# Reading the Binding Site of a Fibrobacter DUF3793 Protein

Near the end of the target's chain, an arginine reaches out from a loop, carrying a positive charge and a long, partly greasy side chain. A binder can meet such a residue with an opposite charge, with a flat or oily surface, or with both. Around it lie other loop residues and several helices that offer oily patches and a few more charges. The target is a DUF3793 family protein from Fibrobacter, and the binder is a small protein of 67 residues. Every structure and every binding effect described here comes from computation, not from an experiment.

Target sequence: MNRLLDHRLVRQCAPTLAGLKVGSLFCLESSPSETLCKQLAHWNKELNPRGVCVRVIAERCGRSFIYVYREDALKKLIAEPEIRHFLATYGYTDFSTDCALAYMTARIRKCHCFPHEVGLFLGYPLEDVKGFIINGGRNSKYTGYWKVYGDVTECEKRFACFRKCFDVFNKLFEKGYSLPMLTVRNAA

Starting binder sequence: DEEEEEEEEEAREFARLLSDEAFRRRYESYSSAELLRAALRAFRRGKPARAWALLLRLIVEKPGEDD

Predicted starting complex, target first:
Amino acid sequence: MNRLLDHRLVRQCAPTLAGLKVGSLFCLESSPSETLCKQLAHWNKELNPRGVCVRVIAERCGRSFIYVYREDALKKLIAEPEIRHFLATYGYTDFSTDCALAYMTARIRKCHCFPHEVGLFLGYPLEDVKGFIINGGRNSKYTGYWKVYGDVTECEKRFACFRKCFDVFNKLFEKGYSLPMLTVRNAA
Amino acid sequence: DEEEEEEEEEAREFARLLSDEAFRRRYESYSSAELLRAALRAFRRGKPARAWALLLRLIVEKPGEDD
């Protein structure tokens, strides 16, 4: 087990590990390799029982983009009619998690920057994703983990929870709690 | 297998605790720091579902309080 990589995952993805977000994305400064594939297999072996999956969603300029997500939460997200209709405008057609993520990889590959609908896969509210697109990323009401165009009060509460989550989970990891112990089980 | 059954049982206990009114009332007056200490005790006693429930409460209900 690579403790430095585990720490990186906790530092970047604590709200997803805690069950507060559908998914988190972070970048590693290497292309996919045999070493990275082995690390991903290790993470999935440890985390899949807790409902968390890890995969390389994109590769760009020697960097690997790692998507960490809660399988059931993602299934629920892309099953919502409003979300399906929105994603369909970008060409998504098969809403199984594997197919949706494969299509997102294809979208990232074709775009100069990350396609904005990716924010939904990171737990951004649909209204804020739409607002970002409509306004070209300008004139947000508030900026935290994402630019807010909708409900500032609700988003500020969520941002405070995320900041607390990052702080607490990092402290627990520093105290020696393992990555699996810090991965909250899905409520059945 | 036994490993899968243990994970399912932990998930059921976690879900049970999230909707347990007696559990909620027991900790209703706890500060964030007190909830964190209770969560750490639960981990040490081998009760991770309880620890997770307490951690989520302090994170969601008391995000602005210091530990």

The arginine is the target's Arg185. In the starting model, the binder's Glu7 forms a salt bridge (a pairing of opposite charges) with it, and the binder's Trp52 rests against it. Each step below makes one or more mutations in the parent sequence, the best design so far.

## Helix 1 beside Arg185

The first step is the mutation glutamate 8 to aspartate. Glu8 is on the binder's helix 1, next to Glu7, and has no lasting contact with the target. Does a shorter acid, with the same charge, change anything?

Result: the variant scores level with the parent sequence, which stays as it is. Asp8 does form a modelled salt bridge with the target's Arg185. Glu7 already pairs with that arginine, so a second acid may add little.

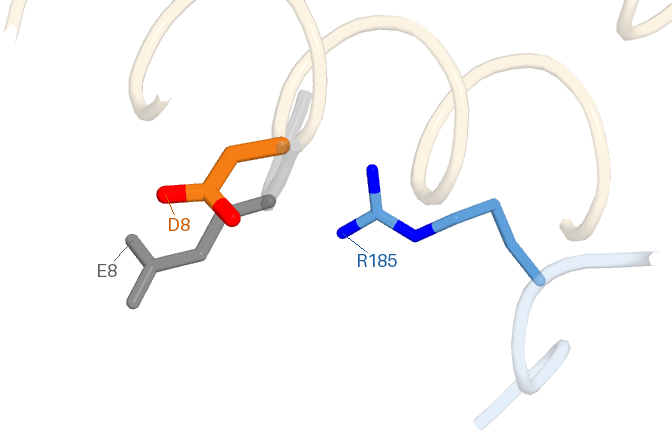
Glutamate 8 to aspartate beside the target's Arg185, with the old side chain in gray, the new one in orange and the target in blue. Only one of the repeated predictions is pictured each time, with dashes for its possible hydrogen bonds; the text follows the consensus of the predictions, so the two can differ.

## The oily face of helix 4

Next comes leucine 56 to tyrosine. Leu56, on the binder's helix 4, sits against the target's Ala18. Can a larger, aromatic side chain make more of this spot?

Result: the mutation is predicted to bind far worse, and leucine is kept. The model does not settle on a placement for Tyr56, so its contacts cannot be read. A bulky, rigid ring may simply fit poorly here.

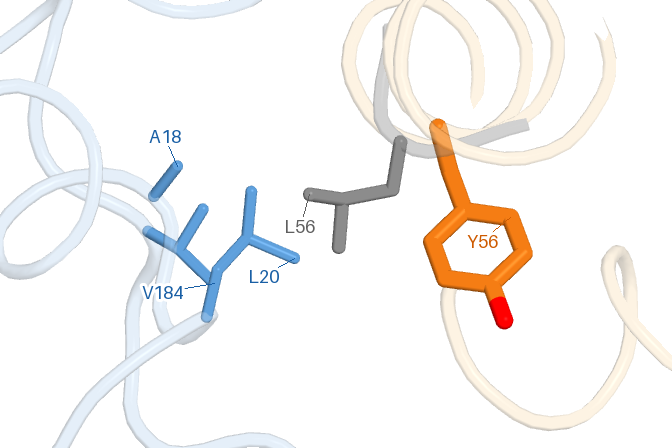
Leucine 56 to tyrosine, near the target's Ala18, Leu20 and Val184.

One helical turn along, the mutation is isoleucine 59 to valine. Ile59 is surrounded by the target's Cys161, Lys164, Cys165 and Phe169. Valine is just as oily but slightly smaller. Is that close enough?

Result: valine falls far below the parent sequence in silico, so isoleucine remains. No reliable pose emerges for the variant. The likely reason is size: valine has less surface to fill a contact shared by four target residues.

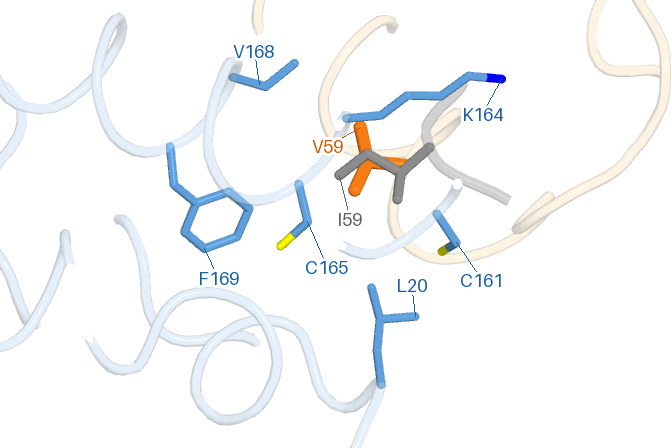
Isoleucine 59 to valine, with the target's Leu20, Cys161, Lys164, Cys165, Val168 and Phe169.

## Helix 1 and the closing loop

Back on helix 1, the mutation is alanine 11 to threonine. Ala11 lies against the target's Arg185. Does a small polar group help beside an arginine?

Result: there is no meaningful predicted change, and the parent sequence keeps its alanine. Thr11 makes a hydrogen bond to Arg185 in place of the alanine's contact. One modest interaction seems to be traded for another.

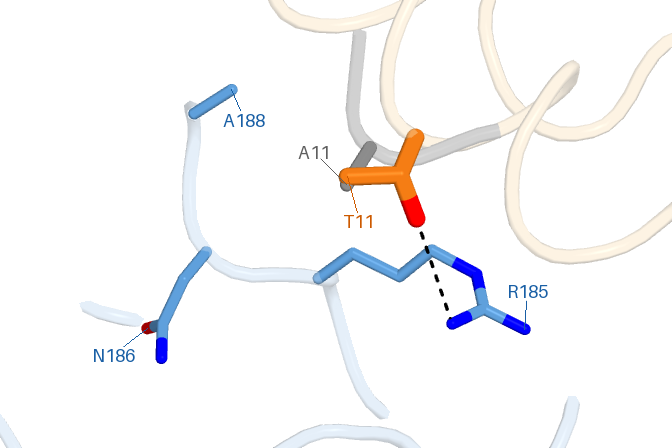
Alanine 11 to threonine, near the target's Arg185, Asn186 and Ala188.

Two mutations now come together: leucine 55 to arginine on helix 4, and aspartate 66 to serine in the binder's closing loop. Leu55 sits against the target's Leu172, while Asp66 only grazes Lys164. What happens when one position gains a charge and the other loses one?

Result: the pair is computed to be strongly unfavorable and is not carried forward. Neither new residue has a dependable modelled position. Placing a charge against an oily leucine is a plausible cause, but this step cannot separate the two mutations.

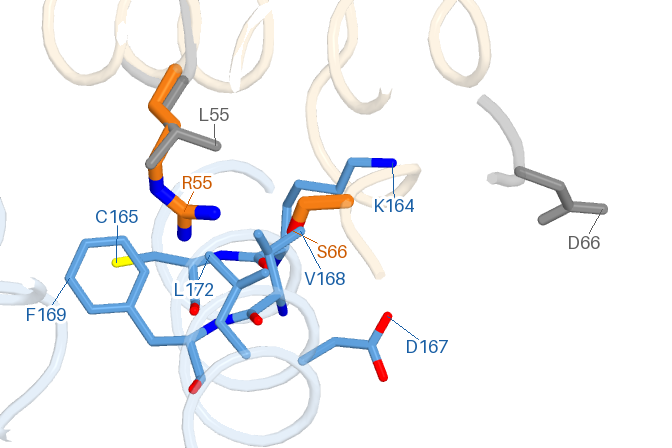
Leucine 55 to arginine and aspartate 66 to serine, laid onto the earlier design's pose, with the target's Lys164, Cys165, Asp167, Val168, Phe169 and Leu172.

In the same loop, the mutation is proline 63 to alanine. Pro63 rests on the target's Ala160 and Cys161. Can a smaller residue do the same job?

Result: alanine is predicted to weaken binding greatly, and proline stays. Ala63 still touches both target residues, so the local contacts do not explain the drop. Contacts do disappear elsewhere: the binder's Ala15 leaves the target's Ala187, Ser32 loses its hydrogen bond to Lys164, and Trp52 no longer rests on Arg185.

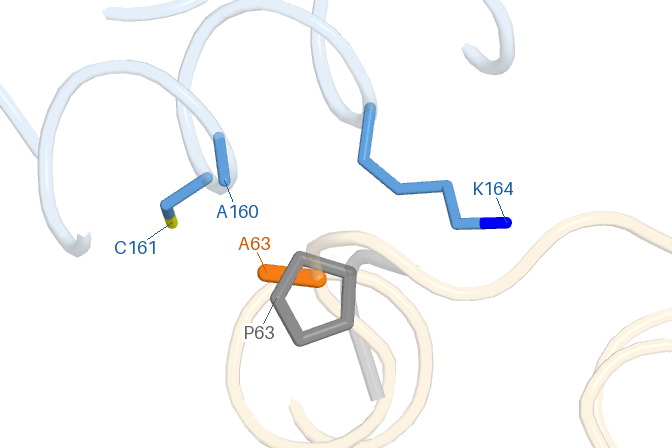
Proline 63 to alanine, near the target's Ala160, Cys161 and Lys164.

## Helix 3 and the far end of helix 1

On the binder's helix 3, the mutation is leucine 40 to isoleucine. Leu40 sits against the target's Tyr177. The two side chains have the same atoms in a different arrangement. Does the branching matter?

Result: isoleucine underperforms the parent sequence by a wide margin in silico, so leucine is retained. The variant has no trustworthy pose. Size and oiliness are matched, which leaves shape as the possible cause, though no contacts are available to show it.

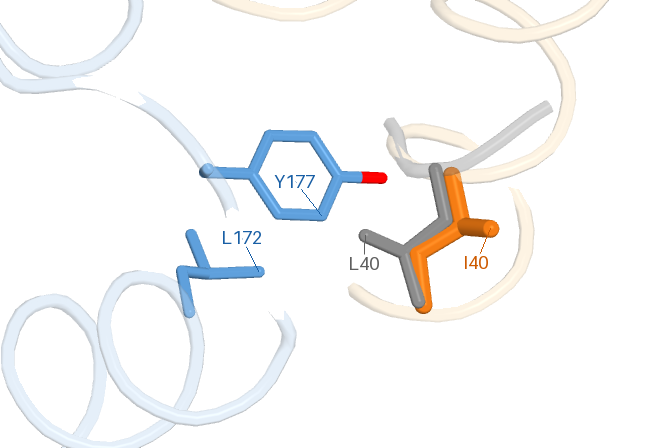
Leucine 40 to isoleucine, beside the target's Leu172 and Tyr177.

The next mutation, leucine 18 to valine, is further along helix 1, where Leu18 makes only a marginal contact with the target's Ala187. Is a residue this peripheral free to shrink?

Result: the variant scores far below the parent sequence, which is left unchanged. Val18 has no lasting contact with the target, but so small a loss hardly accounts for so large a drop. The contacts leave this result unexplained.

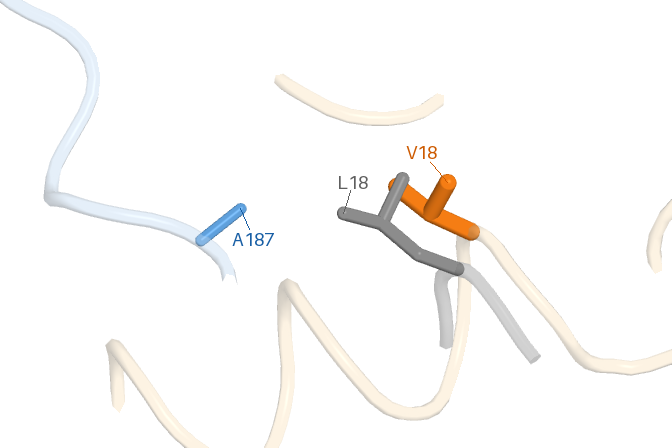
Leucine 18 to valine, near the target's Ala187.

## Helix 4 between the target's helices

Leucine 55 to arginine returns, this time alone. As before, Leu55 rests on the target's Leu172. Without the loop mutation, does arginine fare differently?

Result: on its own, the mutation is still predicted to bind much worse, and leucine 55 stays. Again the model gives no settled position for the new side chain. Arginine by itself is enough for a large predicted loss, consistent with a charge being unwelcome at an oily contact.

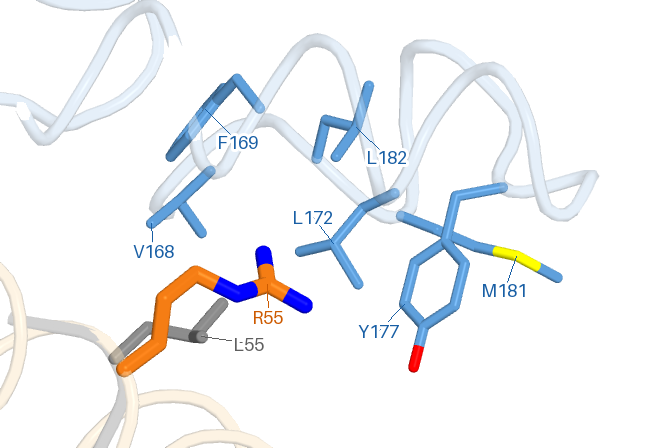
Leucine 55 to arginine, with the target's Val168, Phe169, Leu172, Tyr177, Met181 and Leu182.

Its neighbor is next: leucine 56 to arginine. Leu56 still sits against the target's Ala18. Does a long, charged side chain meet the same fate here?

Result: arginine outperforms the parent sequence in silico, so Arg56 is carried forward. Its side chain hydrogen-bonds to the backbone of the target's Ala18 and also lies against Leu20, while the binder's Ala15 loses its contact with Ala187. A long, flexible side chain with a polar end can probably use both the oily surface and the exposed backbone.

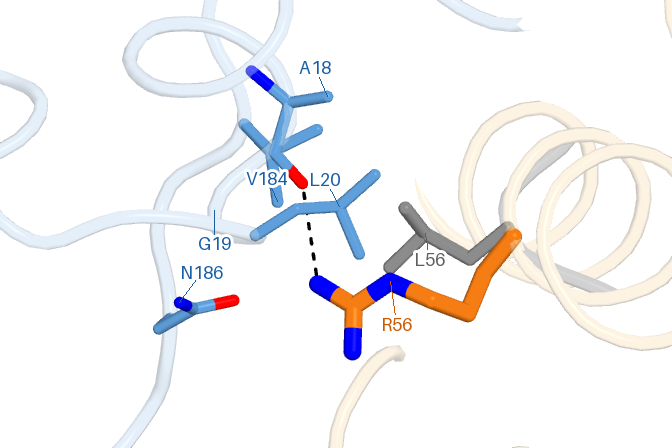
Leucine 56 to arginine, with the target's Ala18, Gly19, Leu20, Val184 and Asn186.

## Where helix 4 meets the closing loop

Now two mutations are made in the Arg56 parent: isoleucine 59 to threonine and glutamate 65 to threonine. Ile59 touches the target's Cys161, Lys164, Cys165 and Phe169. Glu65, in the loop, makes a hydrogen bond to Lys164 through its own backbone. Can threonine serve at both places?

Result: the pair is computed to be highly unfavorable, and neither mutation is kept. No firm pose is available. Threonine is smaller and more polar than isoleucine, which may hurt at position 59, but the effects of the two mutations remain entangled.

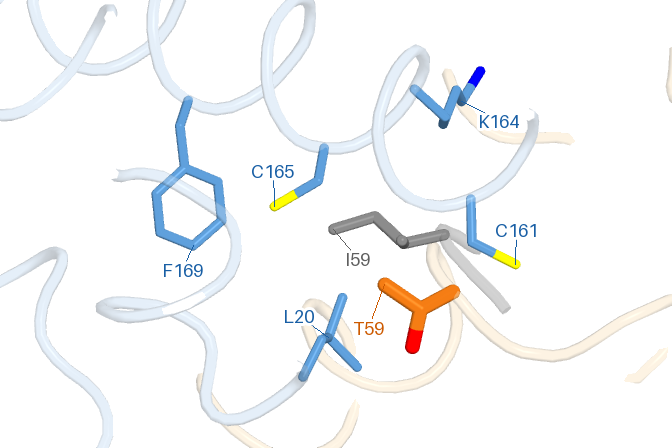
Isoleucine 59 to threonine, laid onto the earlier design's pose, with the target's Leu20, Cys161, Lys164, Cys165 and Phe169.

Another pair follows: phenylalanine 14 to glycine on helix 1, and leucine 58 to phenylalanine on helix 4. Phe14 rests on the target's Val184, and Leu58 lightly brushes Lys164 and Val168. Does an added ring at one site make up for a missing ring at the other?

Result: the double variant is predicted to bind far worse, and the parent sequence stands. Neither new residue is placed with confidence. Glycine has no side chain to replace the lost aromatic contact, a likely contributor, but the step does not divide the blame.

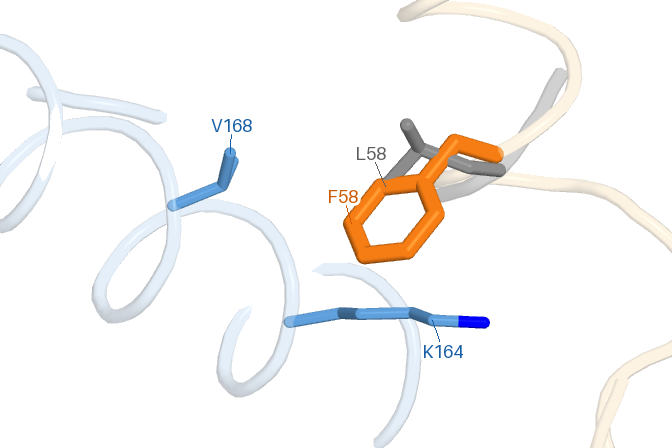
Leucine 58 to phenylalanine, near the target's Lys164 and Val168.

Position 58 changes again, with leucine 58 to threonine joined by aspartate 67 to isoleucine. Leu58 has the same slight contacts as before. Asp67, at the binder's end, forms a salt bridge with the target's Lys164 but also lies close to Asp167, which has the same negative charge. Is the salt bridge worth more than an oily contact?

Result: the pair scores about even with the parent sequence and is not adopted. Thr58 gains a backbone hydrogen bond to Lys164, and Ile67 rests on Val168 and Lys171. Elsewhere, the binder's Ala11 reaches Ala187, Leu40 reaches Leu172 and Ile59 reaches Val168. These gains may roughly offset the lost salt bridge.

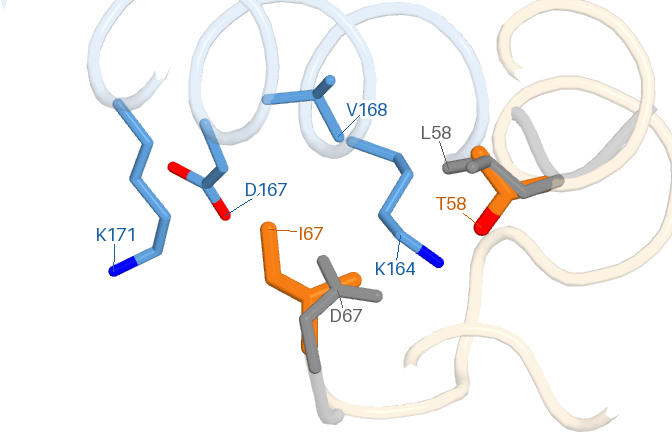
Aspartate 67 to isoleucine and leucine 58 to threonine, with the target's Lys164, Asp167, Val168 and Lys171.

Isoleucine 59 to threonine then reappears, now paired with glutamate 65 to aspartate. The old contacts are those already described: Ile59 among four target residues, and Glu65 bound through its backbone to Lys164. Does keeping an acid at position 65 rescue the combination?

Result: it is predicted to weaken binding severely, and both original residues stay. Once more the pose is unreliable. Threonine at position 59 is common to both failed pairs, so its smaller, more polar side chain is a reasonable suspect, though never tested alone.

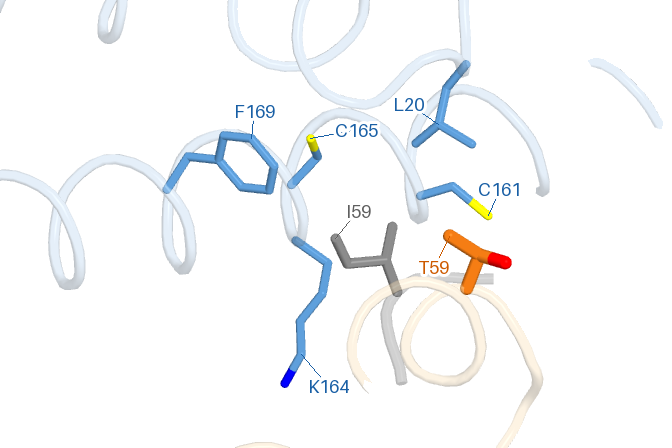
Isoleucine 59 to threonine, laid onto the earlier design's pose, with the target's Leu20, Cys161, Lys164, Cys165 and Phe169.

## The binder around the target's tail

Helix 1 takes two mutations: glutamate 8 to lysine and alanine 11 to valine. Glu8 just grazes the target's Arg185, and Ala11 rests on it. How costly is a positive charge near that arginine?

Result: the prediction shows no clear difference, and the parent sequence is unchanged. Lys8 has no lasting contact, while Val11 touches Arg185 and Asn186. The binder's Glu10 now forms a salt bridge with Arg185, and Leu40 reaches Leu172, but Trp52 loses its hydrogen bond to the backbone of Met181 and Ile59 leaves Phe169. Gains and losses may balance.

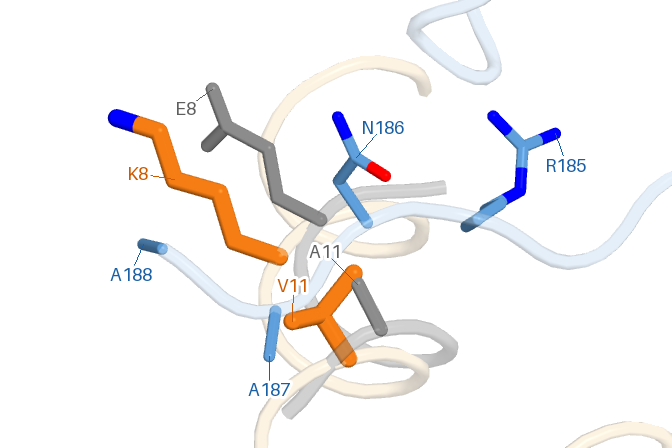
Alanine 11 to valine and glutamate 8 to lysine, near the target's Arg185, Asn186, Ala187 and Ala188.

On helix 3, the mutation is phenylalanine 43 to alanine. Phe43 sits against the target's Tyr177 and Met181. How much does its ring contribute?

Result: alanine is predicted to bind worse, so phenylalanine stays. Ala43 has no lasting contact with the target. Some contacts form elsewhere, including a salt bridge from the binder's Glu10 to Arg185, but others vanish, including Leu55 against Leu172. The loss of a large aromatic surface is the simplest explanation.

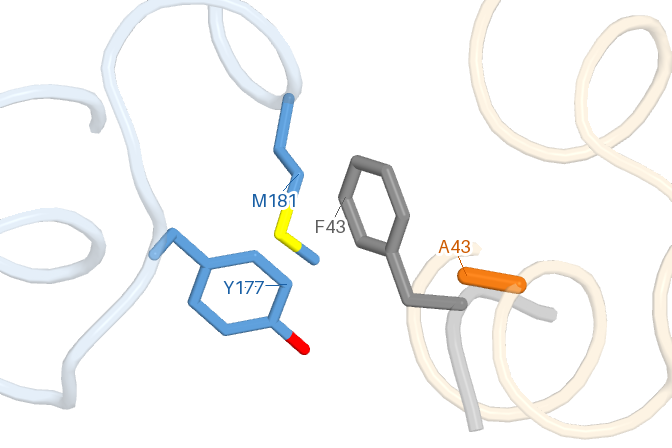
Phenylalanine 43 to alanine, beside the target's Tyr177 and Met181.

Glutamate 7 to isoleucine now comes together with glutamate 21 to proline. Glu7 both touches the target's Arg185 and forms a salt bridge with it. Glu21, on helix 2, has no lasting contact with the target. Can an oily residue replace an acid beside an arginine?

Result: the pair scores above the parent sequence, and both mutations are carried forward. Ile7 lies against Pro49, Arg50 and Arg185, while Pro21 still touches nothing on the target. The wider oily contact may outweigh the lost salt bridge, but the two mutations are never separated.

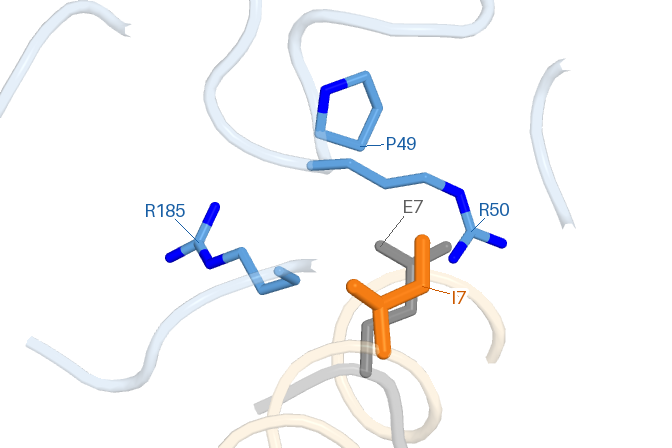
Glutamate 7 to isoleucine, with the target's Pro49, Arg50 and Arg185.

## The loop at Lys164

With Ile7, Pro21 and Arg56 in the parent sequence, the mutation is glutamate 65 to glutamine. Glu65 makes its backbone hydrogen bond to the target's Lys164. Glutamine is nearly the same size but has no charge. Does the side chain matter if the backbone does the bonding?

Result: glutamine underperforms the parent sequence in silico, and glutamate is kept. The backbone hydrogen bond survives, so the listed contacts do not explain the loss. Losing a negative charge in the neighborhood of a lysine may play a part.

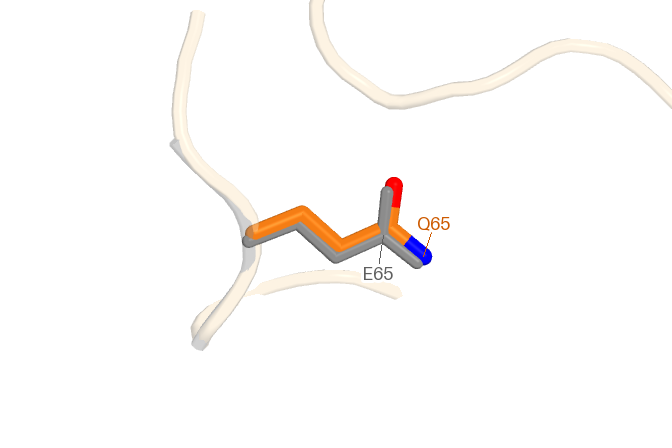
Glutamate 65 to glutamine, where no target residue is close enough to be drawn.

## The assembled interface

The best design overall is therefore the parent sequence from that step, carrying glutamate 7 to isoleucine, glutamate 21 to proline and leucine 56 to arginine. It is predicted to bind far better than the starting design, and its modelled interface is confident.

Final binder sequence: DEEEEEIEEEAREFARLLSDPAFRRRYESYSSAELLRAALRAFRRGKPARAWALLRRLIVEKPGEDD

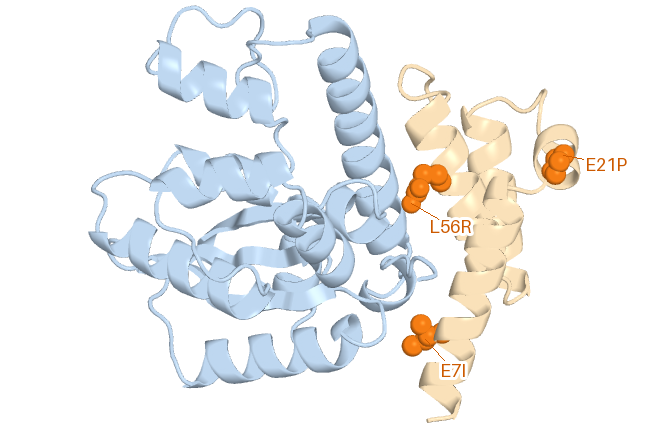
The whole final complex, with the target in pale blue, the binder in pale orange and the side chains that differ from the start as orange spheres.

## What this target wants from a binder

The predictions favor an oily core with polar contacts around it. On helix 4, they favor isoleucine at position 59, facing Cys161, Lys164, Cys165 and Phe169; even valine is computed to cost a great deal. They favor leucine at position 55, against Leu172, and advise against arginine there. Right beside it, position 56 favors arginine, which reaches the backbone of Ala18, over leucine, and leucine over tyrosine. A charge can thus help or hurt depending on which target surface it meets.

On helix 3, the target's Tyr177 favors leucine over isoleucine at position 40, and with Met181 it favors an aromatic ring at position 43. In the loop, proline at position 63 and glutamate at position 65 are worth keeping, although the contacts do not show why. The same caution applies to leucine 18 on helix 1. Phe14 also looks worth keeping, but it was changed only alongside another residue.

Around Arg185, the predictions are more forgiving. Position 11 accepts threonine, and also valine when paired with a change at position 8, with little effect. Position 8 itself seems equally tolerant. Isoleucine at position 7 looks promising through its contact with Pro49, Arg50 and Arg185, though proline 21 arrived with it and may share the credit. At the binder's end, the salt bridge from Asp67 to Lys164 appears replaceable by an oily contact, at least when position 58 changes too.

What to avoid, then, is trimming or adding polarity to the side chains in the oily core, and assuming that every charge on the target must be answered by an opposite one.